A lone phenylalanine is the only aromatic side chain in the target site considered here. Methionines surround it, and leucines, a few small polar residues and a single lysine lie further out. The target is an SRPBCC family protein from Gammaproteobacteria, and the binder is a helical miniprotein of 67 residues. Structures and binding outcomes alike are computed here, not measured, and whether any of these designs really binds is unknown.

Target sequence: MSDYFECTPVGLDFLEQTKNVFKAEEIVKASPEQIFEVFEDAHAWTVWAMPIQKVEWTSPRPFGVGTTRTVSMMGGMDGYEEFIAWEPGKRMAFTFLGCSKDSTDKFLEDYRVTDLGDGSCRVEWHMAMETRGASRHMMFLTRPLMRLANRSMFKKFRKYTEAYAARTSQPEP

Starting binder sequence: SRRARRRARRRRRARGGTAQDQLLDRIEEFLDDDPEADAVFDGFVKRYGVSEEAALEFQAPFLQPVL

This is the structural model for those sequences.
């Protein structure tokens, strides 16, 4: 069993309240519905979101605001997440209720999907976080590398999702 | 080269197999695969005069949720 340290609750306005915001955007050749199928698939996260080793939904379907999940990450870190926005095909966002390490104070991810009307969507990913203790003053030293890592990972999201969409959009013989 | 030294470190860590070792391996793989990230990381190493391994250990807790 992992330890549990409670995180400070945040809303979407946290994205405007911290300098530790990491943004990525991709144009994805998939429908809004296919993108949300990828978001709802626990296994998909372990493929495209490289730190993630396991996702376990801890709330029943259908998913929505208040849905919870546990995300196990490389390095032995578990995040205990709650969704604070859920608009099928358009937006989903979640925060940490708690974490298996006491270093994380606040954590939020916000995903927005805009249907471009041409068989593709713009998918925007904004991540924000704050750490506890002395390290909260030192994150600026790692922000450039964190930003590049975030963008590199979201390219994997695009590639995964486009492959998924191609398989599910083609007629089976 | 940095890539060669990183590969050698990863081989040594693979024998230990700890969760922390896996995180450090992942960060080094990212640096090897992304020239811009490698340059940013090397700039940090040079600016603060630390070993590459010390720089990895410093940055790892912050990078964990994004890598």

The phenylalanine is target Phe107, on a strand near Met77, Met127 and Met129. Binder loop residues Pro65 and Val66 cover this region. Binder helix 4, with Phe58, Gln59, Phe62 and Leu63, lies against target helical residues from Ser135 to Met146, while helices 2 and 3 reach Leu145, Leu148 and Ala149. Each mutant below carries two replacements made together in the running best, which is at first the starting design.

### Mutant 1: Phe62 to Thr, Leu67 to Trp

Binder Phe62, on helix 4, touches target Thr131, Ser135, Met138, Met139, Thr142 and Met146. Leu67, at the end of the chain, rests on Ala149. Outcome of the pair, as predicted: it strongly destabilizes the complex with the target, and the starting design remains the running best. Thr62 keeps only Met139 and Thr142, whereas Trp67 adds Met50 and Pro51 to Ala149. The likely reason is that threonine is too short to replace the phenylalanine's broad contact, which the larger residue at 67 does not offset.

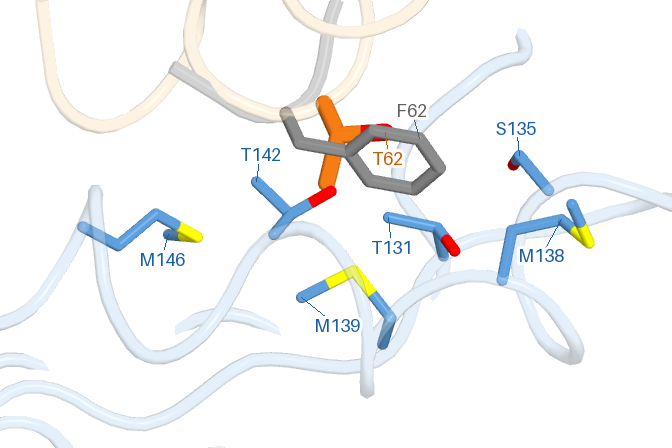
Close-up of binder Phe62 to Thr, with the old side chain in gray, the new one in orange and target residues, including Met138, Met139 and Met146, in blue. Here and below, any dashes link polar atoms that lie close in one sampled model; the text counts only contacts that most of the models share.

### Mutant 2: Phe62 to Met, Val66 to Ile

Phe62 is again replaced, this time by a long, flexible side chain. Val66, in the loop after helix 4, touches only target Met127. If this mutant is tested, it should come out about level with the running best, so it is not carried forward. Met62 holds Met139, Thr142 and Met146 but gives up Thr131, Ser135 and Met138. Ile66 keeps Met127 and adds Met146, Ala149 and Asn150. Loss at one position may be balancing gain at the other, though the pair cannot show this.

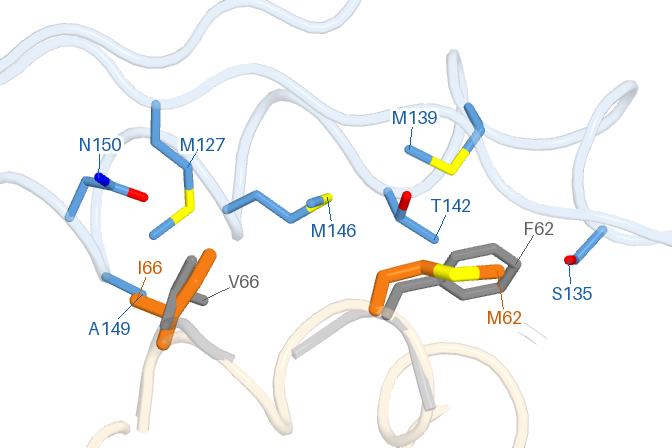
Close-up of binder Phe62 to Met and Val66 to Ile, beside target Met127, Met139, Met146 and Ala149.

### Mutant 3: Arg26 to Val, Asp34 to Thr

Arg26, on helix 2, lies against target Met50 and Met74. Asp34, in the following loop, only grazes Ser152. For binding to the target, this pair is predicted to be severely harmful, and the running best stands. Neither new residue has a reliable predicted placement, so contacts cannot explain the result. Valine does lack both the length and the charge of arginine, which may matter at position 26.

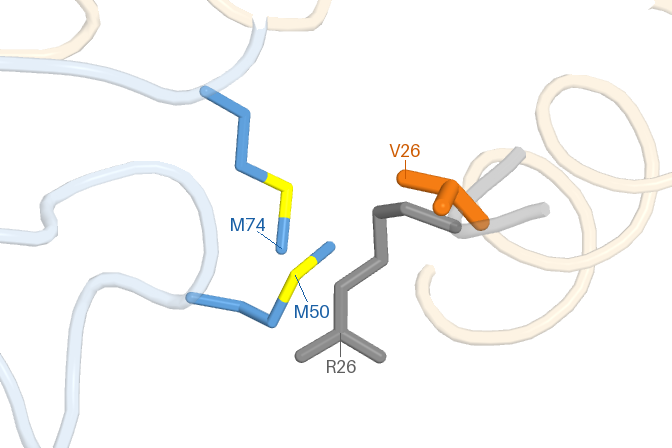
Close-up of binder Arg26 to Val, with target Met50 and Met74.

### Mutant 4: Leu23 to Ala, Val40 to Ile

Leu23, on helix 2, makes only marginal contact with target Met74. Val40, on helix 3, sits against Pro144 and Leu148. According to the prediction, this mutant binds the target much worse than the running best, which is kept. Ala23 has no lasting contact, while Ile40 retains both of valine's partners and adds Leu145. The contacts do not account for so large a drop, and the two replacements cannot be separated.

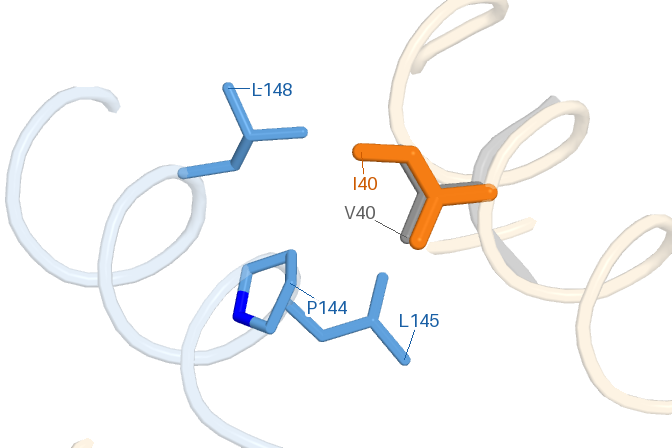
Close-up of binder Val40 to Ile, with target Pro144, Leu145 and Leu148.

### Mutant 5: Phe62 to Gln, Pro65 to Ile

Phe62 still has its broad contact with the target helices, and Pro65 touches Phe107 and Met129. Outcome of the pair, as predicted: it stabilizes the complex with the target and becomes the new running best. Gln62 keeps Met139, Thr142 and Met146, and Ile65 adds Met77 to proline's two partners. Nearby, the unchanged Gln59 gains a side-chain hydrogen bond to the backbone of Leu141 and contact with Leu145, and Val66 gains Ala149. One plausible reason is the larger nonpolar surface of isoleucine beside Phe107 and the methionines, but the share due to each replacement is unknown.

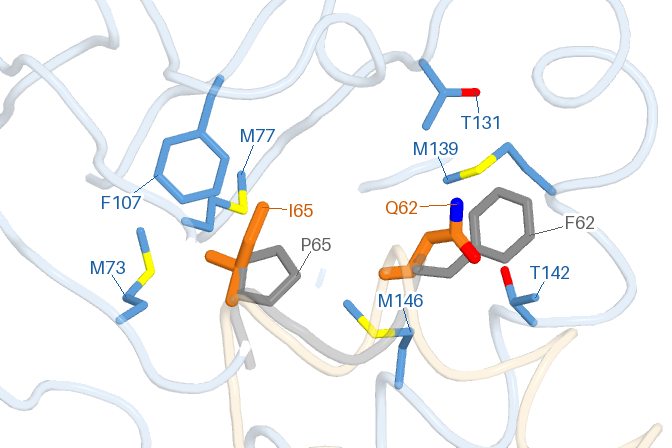
Close-up of binder Phe62 to Gln and Pro65 to Ile, near target Met77, Phe107, Met139 and Met146.

### Mutant 6: Gln59 to Leu, Val66 to Ala

In the running best, Gln59 bonds to the backbone of target Leu141 and touches Thr142 and Leu145. Val66 now meets Met127, Met146, Ala149 and Asn150. If this mutant is tested, it should come out behind the running best, which is retained. Leu59 keeps only Thr142, and Ala66 only Met146. Leucine cannot form the side-chain hydrogen bond and alanine offers less surface, so either change could contribute.

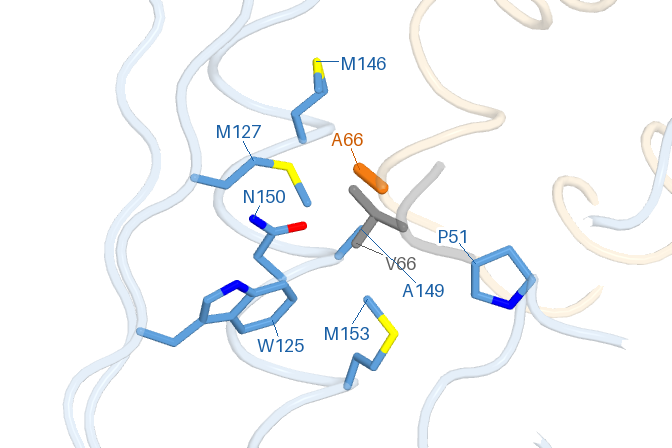
Close-up of binder Val66 to Ala, with target Met127, Met146, Ala149 and Asn150.

### Mutant 7: Leu23 to Met, Phe58 to Tyr

Leu23 still only grazes target Met74. Phe58, on helix 4, touches Met138, Leu141 and Thr142. For binding to the target, this pair is predicted to be severely harmful, and the running best does not change. Met23 gains firm contact with Met74 and Gly75, but Tyr58 keeps only Met138. Gln59 also loses its bond to the Leu141 backbone. Tyrosine's added hydroxyl probably suits the nonpolar surroundings of Met138 and Leu141 poorly.

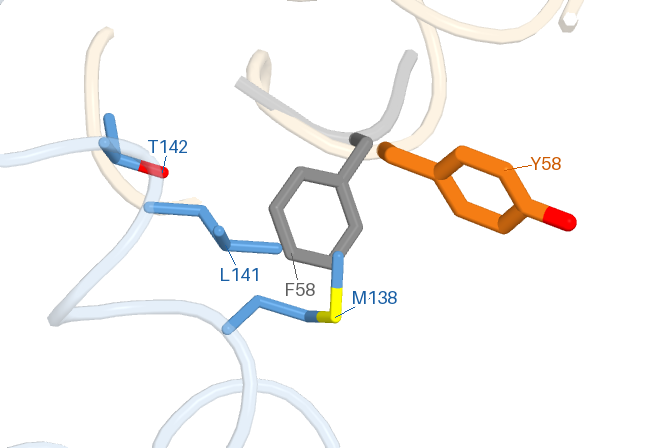
Close-up of binder Phe58 to Tyr, with target Met138, Leu141 and Thr142.

### Mutant 8: Leu31 to Lys, Val66 to Pro

Leu31, on helix 2, has slight contact with target Leu145, and Val66 keeps its four partners around Met127 and Met146. According to the prediction, this mutant binds the target much worse than the running best, which is carried on. Neither new side chain can be placed reliably, so contacts say little. Lysine brings a charge towards a leucine and proline restricts the loop backbone; either may be responsible.

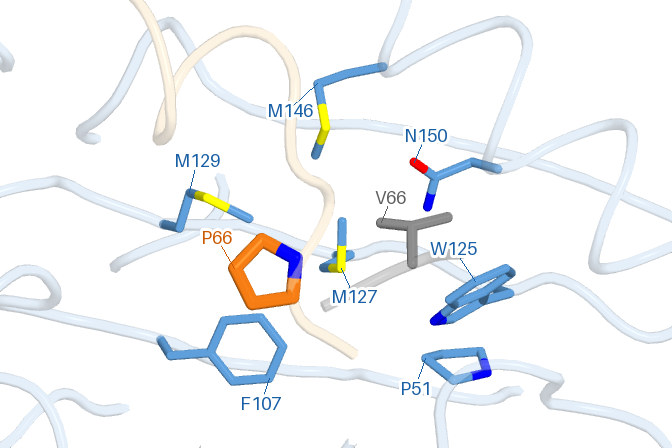
Close-up of binder Val66 to Pro, laid onto the earlier design's pose, near target Met127, Met146 and Asn150.

### Mutant 9: Gln59 to Phe, Ile65 to Tyr

Gln59 again has its backbone bond to target Leu141 and its contacts with Thr142 and Leu145. Ile65 touches Met77, Phe107 and Met129. Outcome of the pair, as predicted: it stabilizes the complex with the target and becomes the new running best. Phe59 keeps Thr142 and Leu145 without the hydrogen bond. Tyr65 keeps all of isoleucine's partners, adds Met127 and forms a hydrogen bond with Thr104. Gln64, however, loses its bonds to the backbones of Met74 and Gly75. Tyrosine probably suits position 65 because it combines a broad aromatic ring with a polar group.

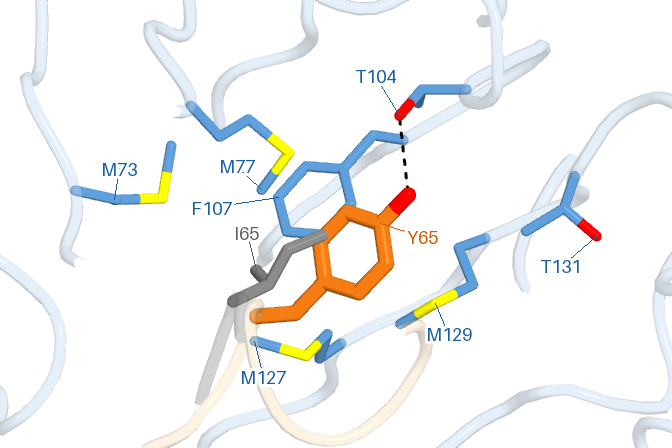
Close-up of binder Ile65 to Tyr, with target Met77, Thr104, Phe107, Met127 and Met129.

### Mutant 10: Gln22 to Ile, Gln64 to Phe

Gln22, on helix 2, touches target Met74, and Gln64, near the end of helix 4, touches Met77. If this mutant is tested, it should come out far behind the running best, which is kept. Ile22 hardly reaches Met74. Phe64 leaves Met77 for Pro51 and Met74, while Arg26 loses its bond to the Met50 backbone and Tyr65 its bond to Thr104. The bulk of phenylalanine may disturb these neighbors, although the change at 22 could also contribute.

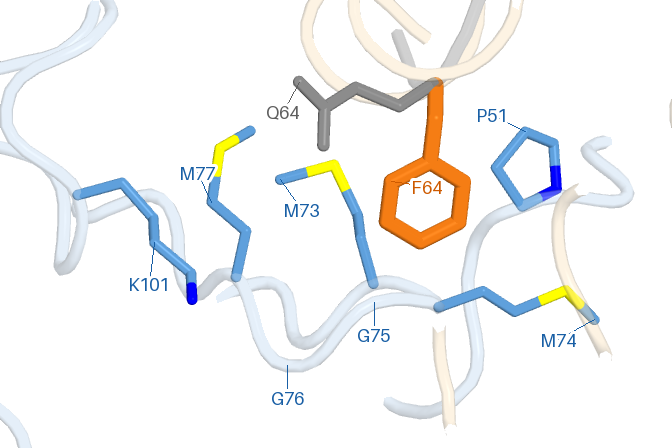
Close-up of binder Gln64 to Phe, with target Pro51, Met74, Met77 and Lys101.

### Mutant 11: Phe30 to Gln, Leu67 to Ala

Phe30, on helix 2, covers target Leu148, Ala149 and Ser152, and Leu67 touches Met50 and Ala149. For binding to the target, this pair is predicted to be severely harmful, and the running best stays in place. No dependable position is predicted for either new residue. The likely reason is lost nonpolar surface, since glutamine is polar and alanine small.

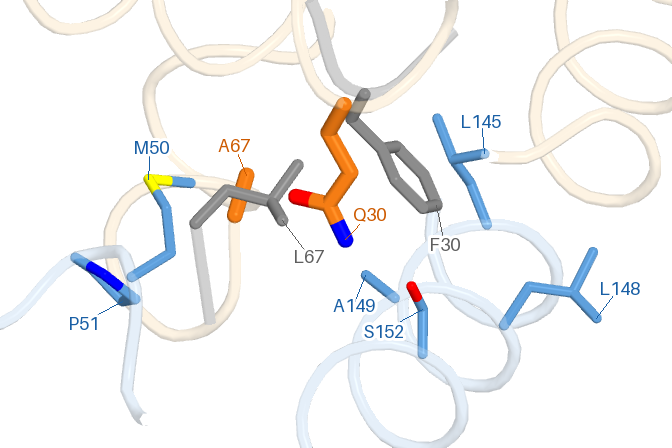
Close-up of binder Phe30 to Gln and Leu67 to Ala, with target Met50, Leu148, Ala149 and Ser152.

### Mutant 12: Ile27 to Phe, Glu29 to Asp

Ile27 and Glu29, both on helix 2, have no lasting contact with the target. According to the prediction, this mutant binds the target better than the running best and replaces it. Phe27 now reaches Leu145, while Asp29 still touches nothing. Elsewhere, Phe59 gains Leu141 and Gln62 gains a hydrogen bond with Thr142, though Val40 loses Leu148. The larger aromatic side chain at 27 probably helps by reaching the leucine, but no mutant tests it alone.

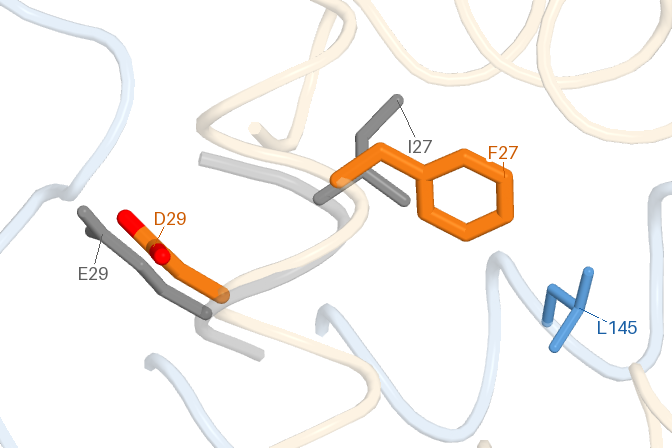
Close-up of binder Ile27 to Phe and Glu29 to Asp, with target Leu145.

### Mutant 13: Glu36 to Pro, Val40 to Ile

Glu36 and Val40, both on helix 3, touch target Leu148 and Leu145 respectively. Outcome of the pair, as predicted: it strongly destabilizes the complex with the target, and the running best is unchanged. Neither new residue has a trustworthy placement. Proline commonly disrupts helices, which is a likely cause here.

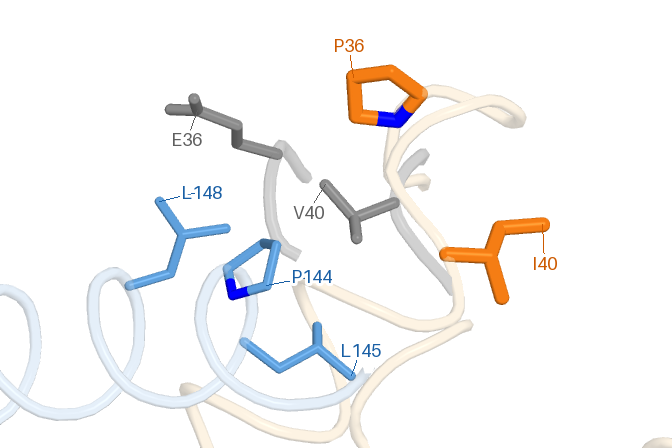
Close-up of binder Glu36 to Pro and Val40 to Ile, laid onto the earlier design's pose, with target Pro144, Leu145 and Leu148.

### Mutant 14: Phe41 to Tyr, Phe58 to Leu

Phe41, on helix 3, has only slight contact with target Leu145, and Phe58 touches Met138 and Leu141. If this mutant is tested, it should come out far behind the running best, which is retained. Tyr41 makes fuller contact with Leu145, but Leu58 keeps only Met138. Leucine lacks the broad aromatic face of phenylalanine, which may explain part of the loss.

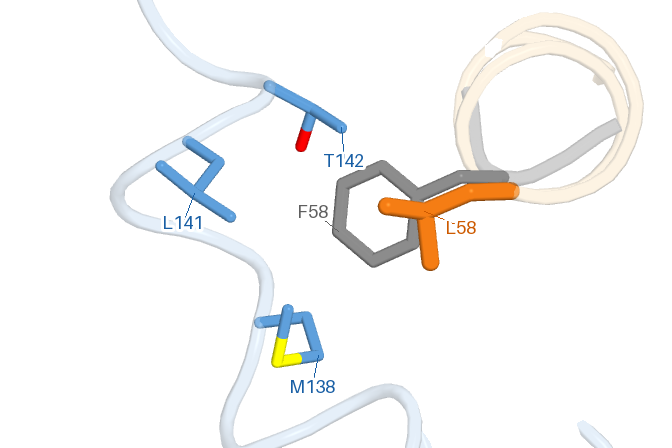
Close-up of binder Phe58 to Leu, with target Met138, Leu141 and Thr142.

### Mutant 15: Phe58 to Tyr, Gln64 to Phe

Phe58 still touches target Met138 and Leu141. Gln64 touches Met77 and now has a hydrogen bond with Lys101. For binding to the target, this pair is predicted to be severely harmful, and the running best remains. Tyr58 loses Leu141. Phe64 gains Met50, Pro51 and Met74 but loses Met77 and the lysine bond, and Tyr65 loses its bond to Thr104. The added nonpolar contacts apparently do not compensate for the lost polar ones.

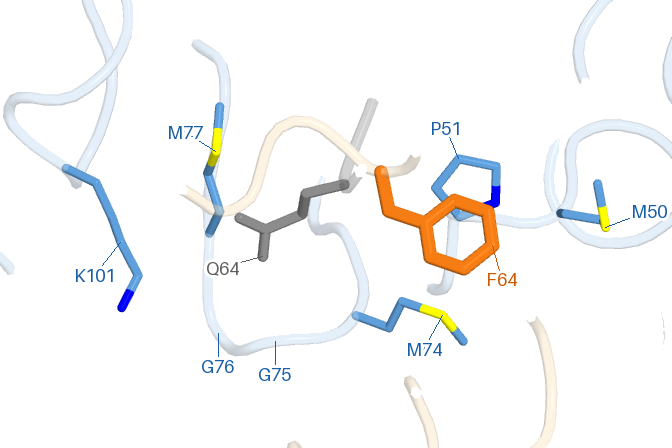
Close-up of binder Gln64 to Phe, with target Met50, Pro51, Met74, Met77 and Lys101.

### Mutant 16: Arg26 to Leu, Phe41 to Tyr

Arg26 touches target Met50 and forms a side-chain hydrogen bond to its backbone, while Phe41 still only grazes Leu145. According to the prediction, this mutant binds the target much worse than the running best, which is kept. Leu26 gains Pro51 and Met74, and Tyr41 makes fuller contact with Leu145. Leucine cannot form arginine's hydrogen bond, a probable part of the cost.

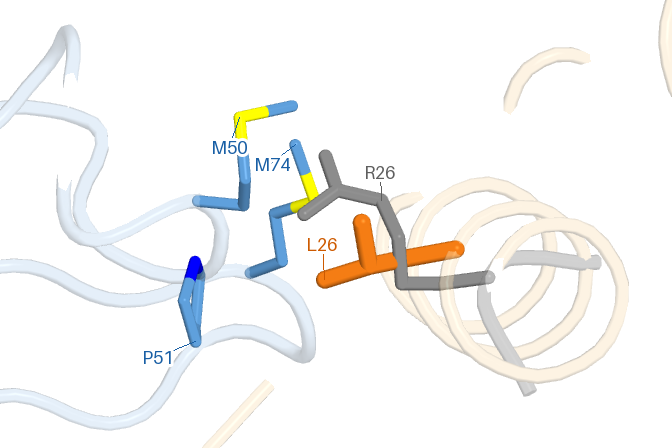
Close-up of binder Arg26 to Leu, with target Met50, Pro51 and Met74.

### Mutant 17: Phe59 to Leu, Gln64 to Val

Phe59 touches target Leu141, Thr142 and Leu145, and Gln64 has Met77 and its bond with Lys101. Outcome of the pair, as predicted: it destabilizes the complex with the target, so the running best is again kept. Leu59 only grazes phenylalanine's three partners, and Val64 keeps Met77 without the hydrogen bond. Reduced size at 59 and lost polarity at 64 are both plausible causes.

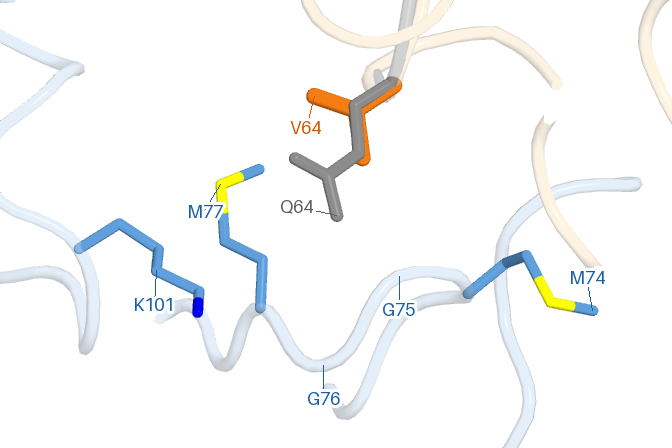
Close-up of binder Gln64 to Val, with target Met74, Met77 and Lys101.

### The final design

The overall best is the design from mutant 12, predicted to bind far better than the starting one. It differs from the start by Ile27 to Phe, Glu29 to Asp, Gln59 to Phe, Phe62 to Gln and Pro65 to Tyr.

Final binder sequence: SRRARRRARRRRRARGGTAQDQLLDRFEDFLDDDPEADAVFDGFVKRYGVSEEAALEFFAPQLQYVL

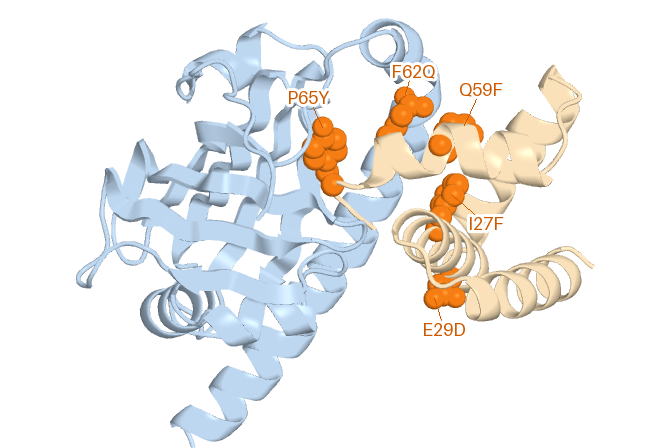
The whole final complex, with the target in pale blue, the binder in pale orange and the side chains that differ from the start as orange spheres.

### What this target wants from a binder

The predictions favor a mostly nonpolar binder surface with a few well-placed polar groups. Around target Met138, Leu141, Thr142 and Leu145, they favor phenylalanine at binder positions 58 and 59. Both tyrosine and leucine at 58 appear in much weaker mutants, and leucine at 59 in weaker ones, always alongside another replacement. Phenylalanine at 27 and 30 suits the leucine-rich helical surface, although neither position is tested alone.

Beside Phe107 and the strand methionines, position 65 favors a large side chain, with tyrosine also reaching Thr104. Valine at 66 is a sound choice: isoleucine comes in a mutant level with the running best, whereas alanine and proline come in weaker ones. At 62, glutamine can keep useful helix contacts and bond with Thr142, while threonine looks too short.

Polar side chains appear worth keeping at the edge: arginine at 26, near Met50, and glutamine at 64, near Met77 and Lys101. Nonpolar substitutes at these positions accompany losses even when they gain contacts. The predictions also advise against proline within helix 3 and against judging a replacement by its added contacts alone. Because every mutant pairs two replacements, these preferences remain provisional until each is tested separately.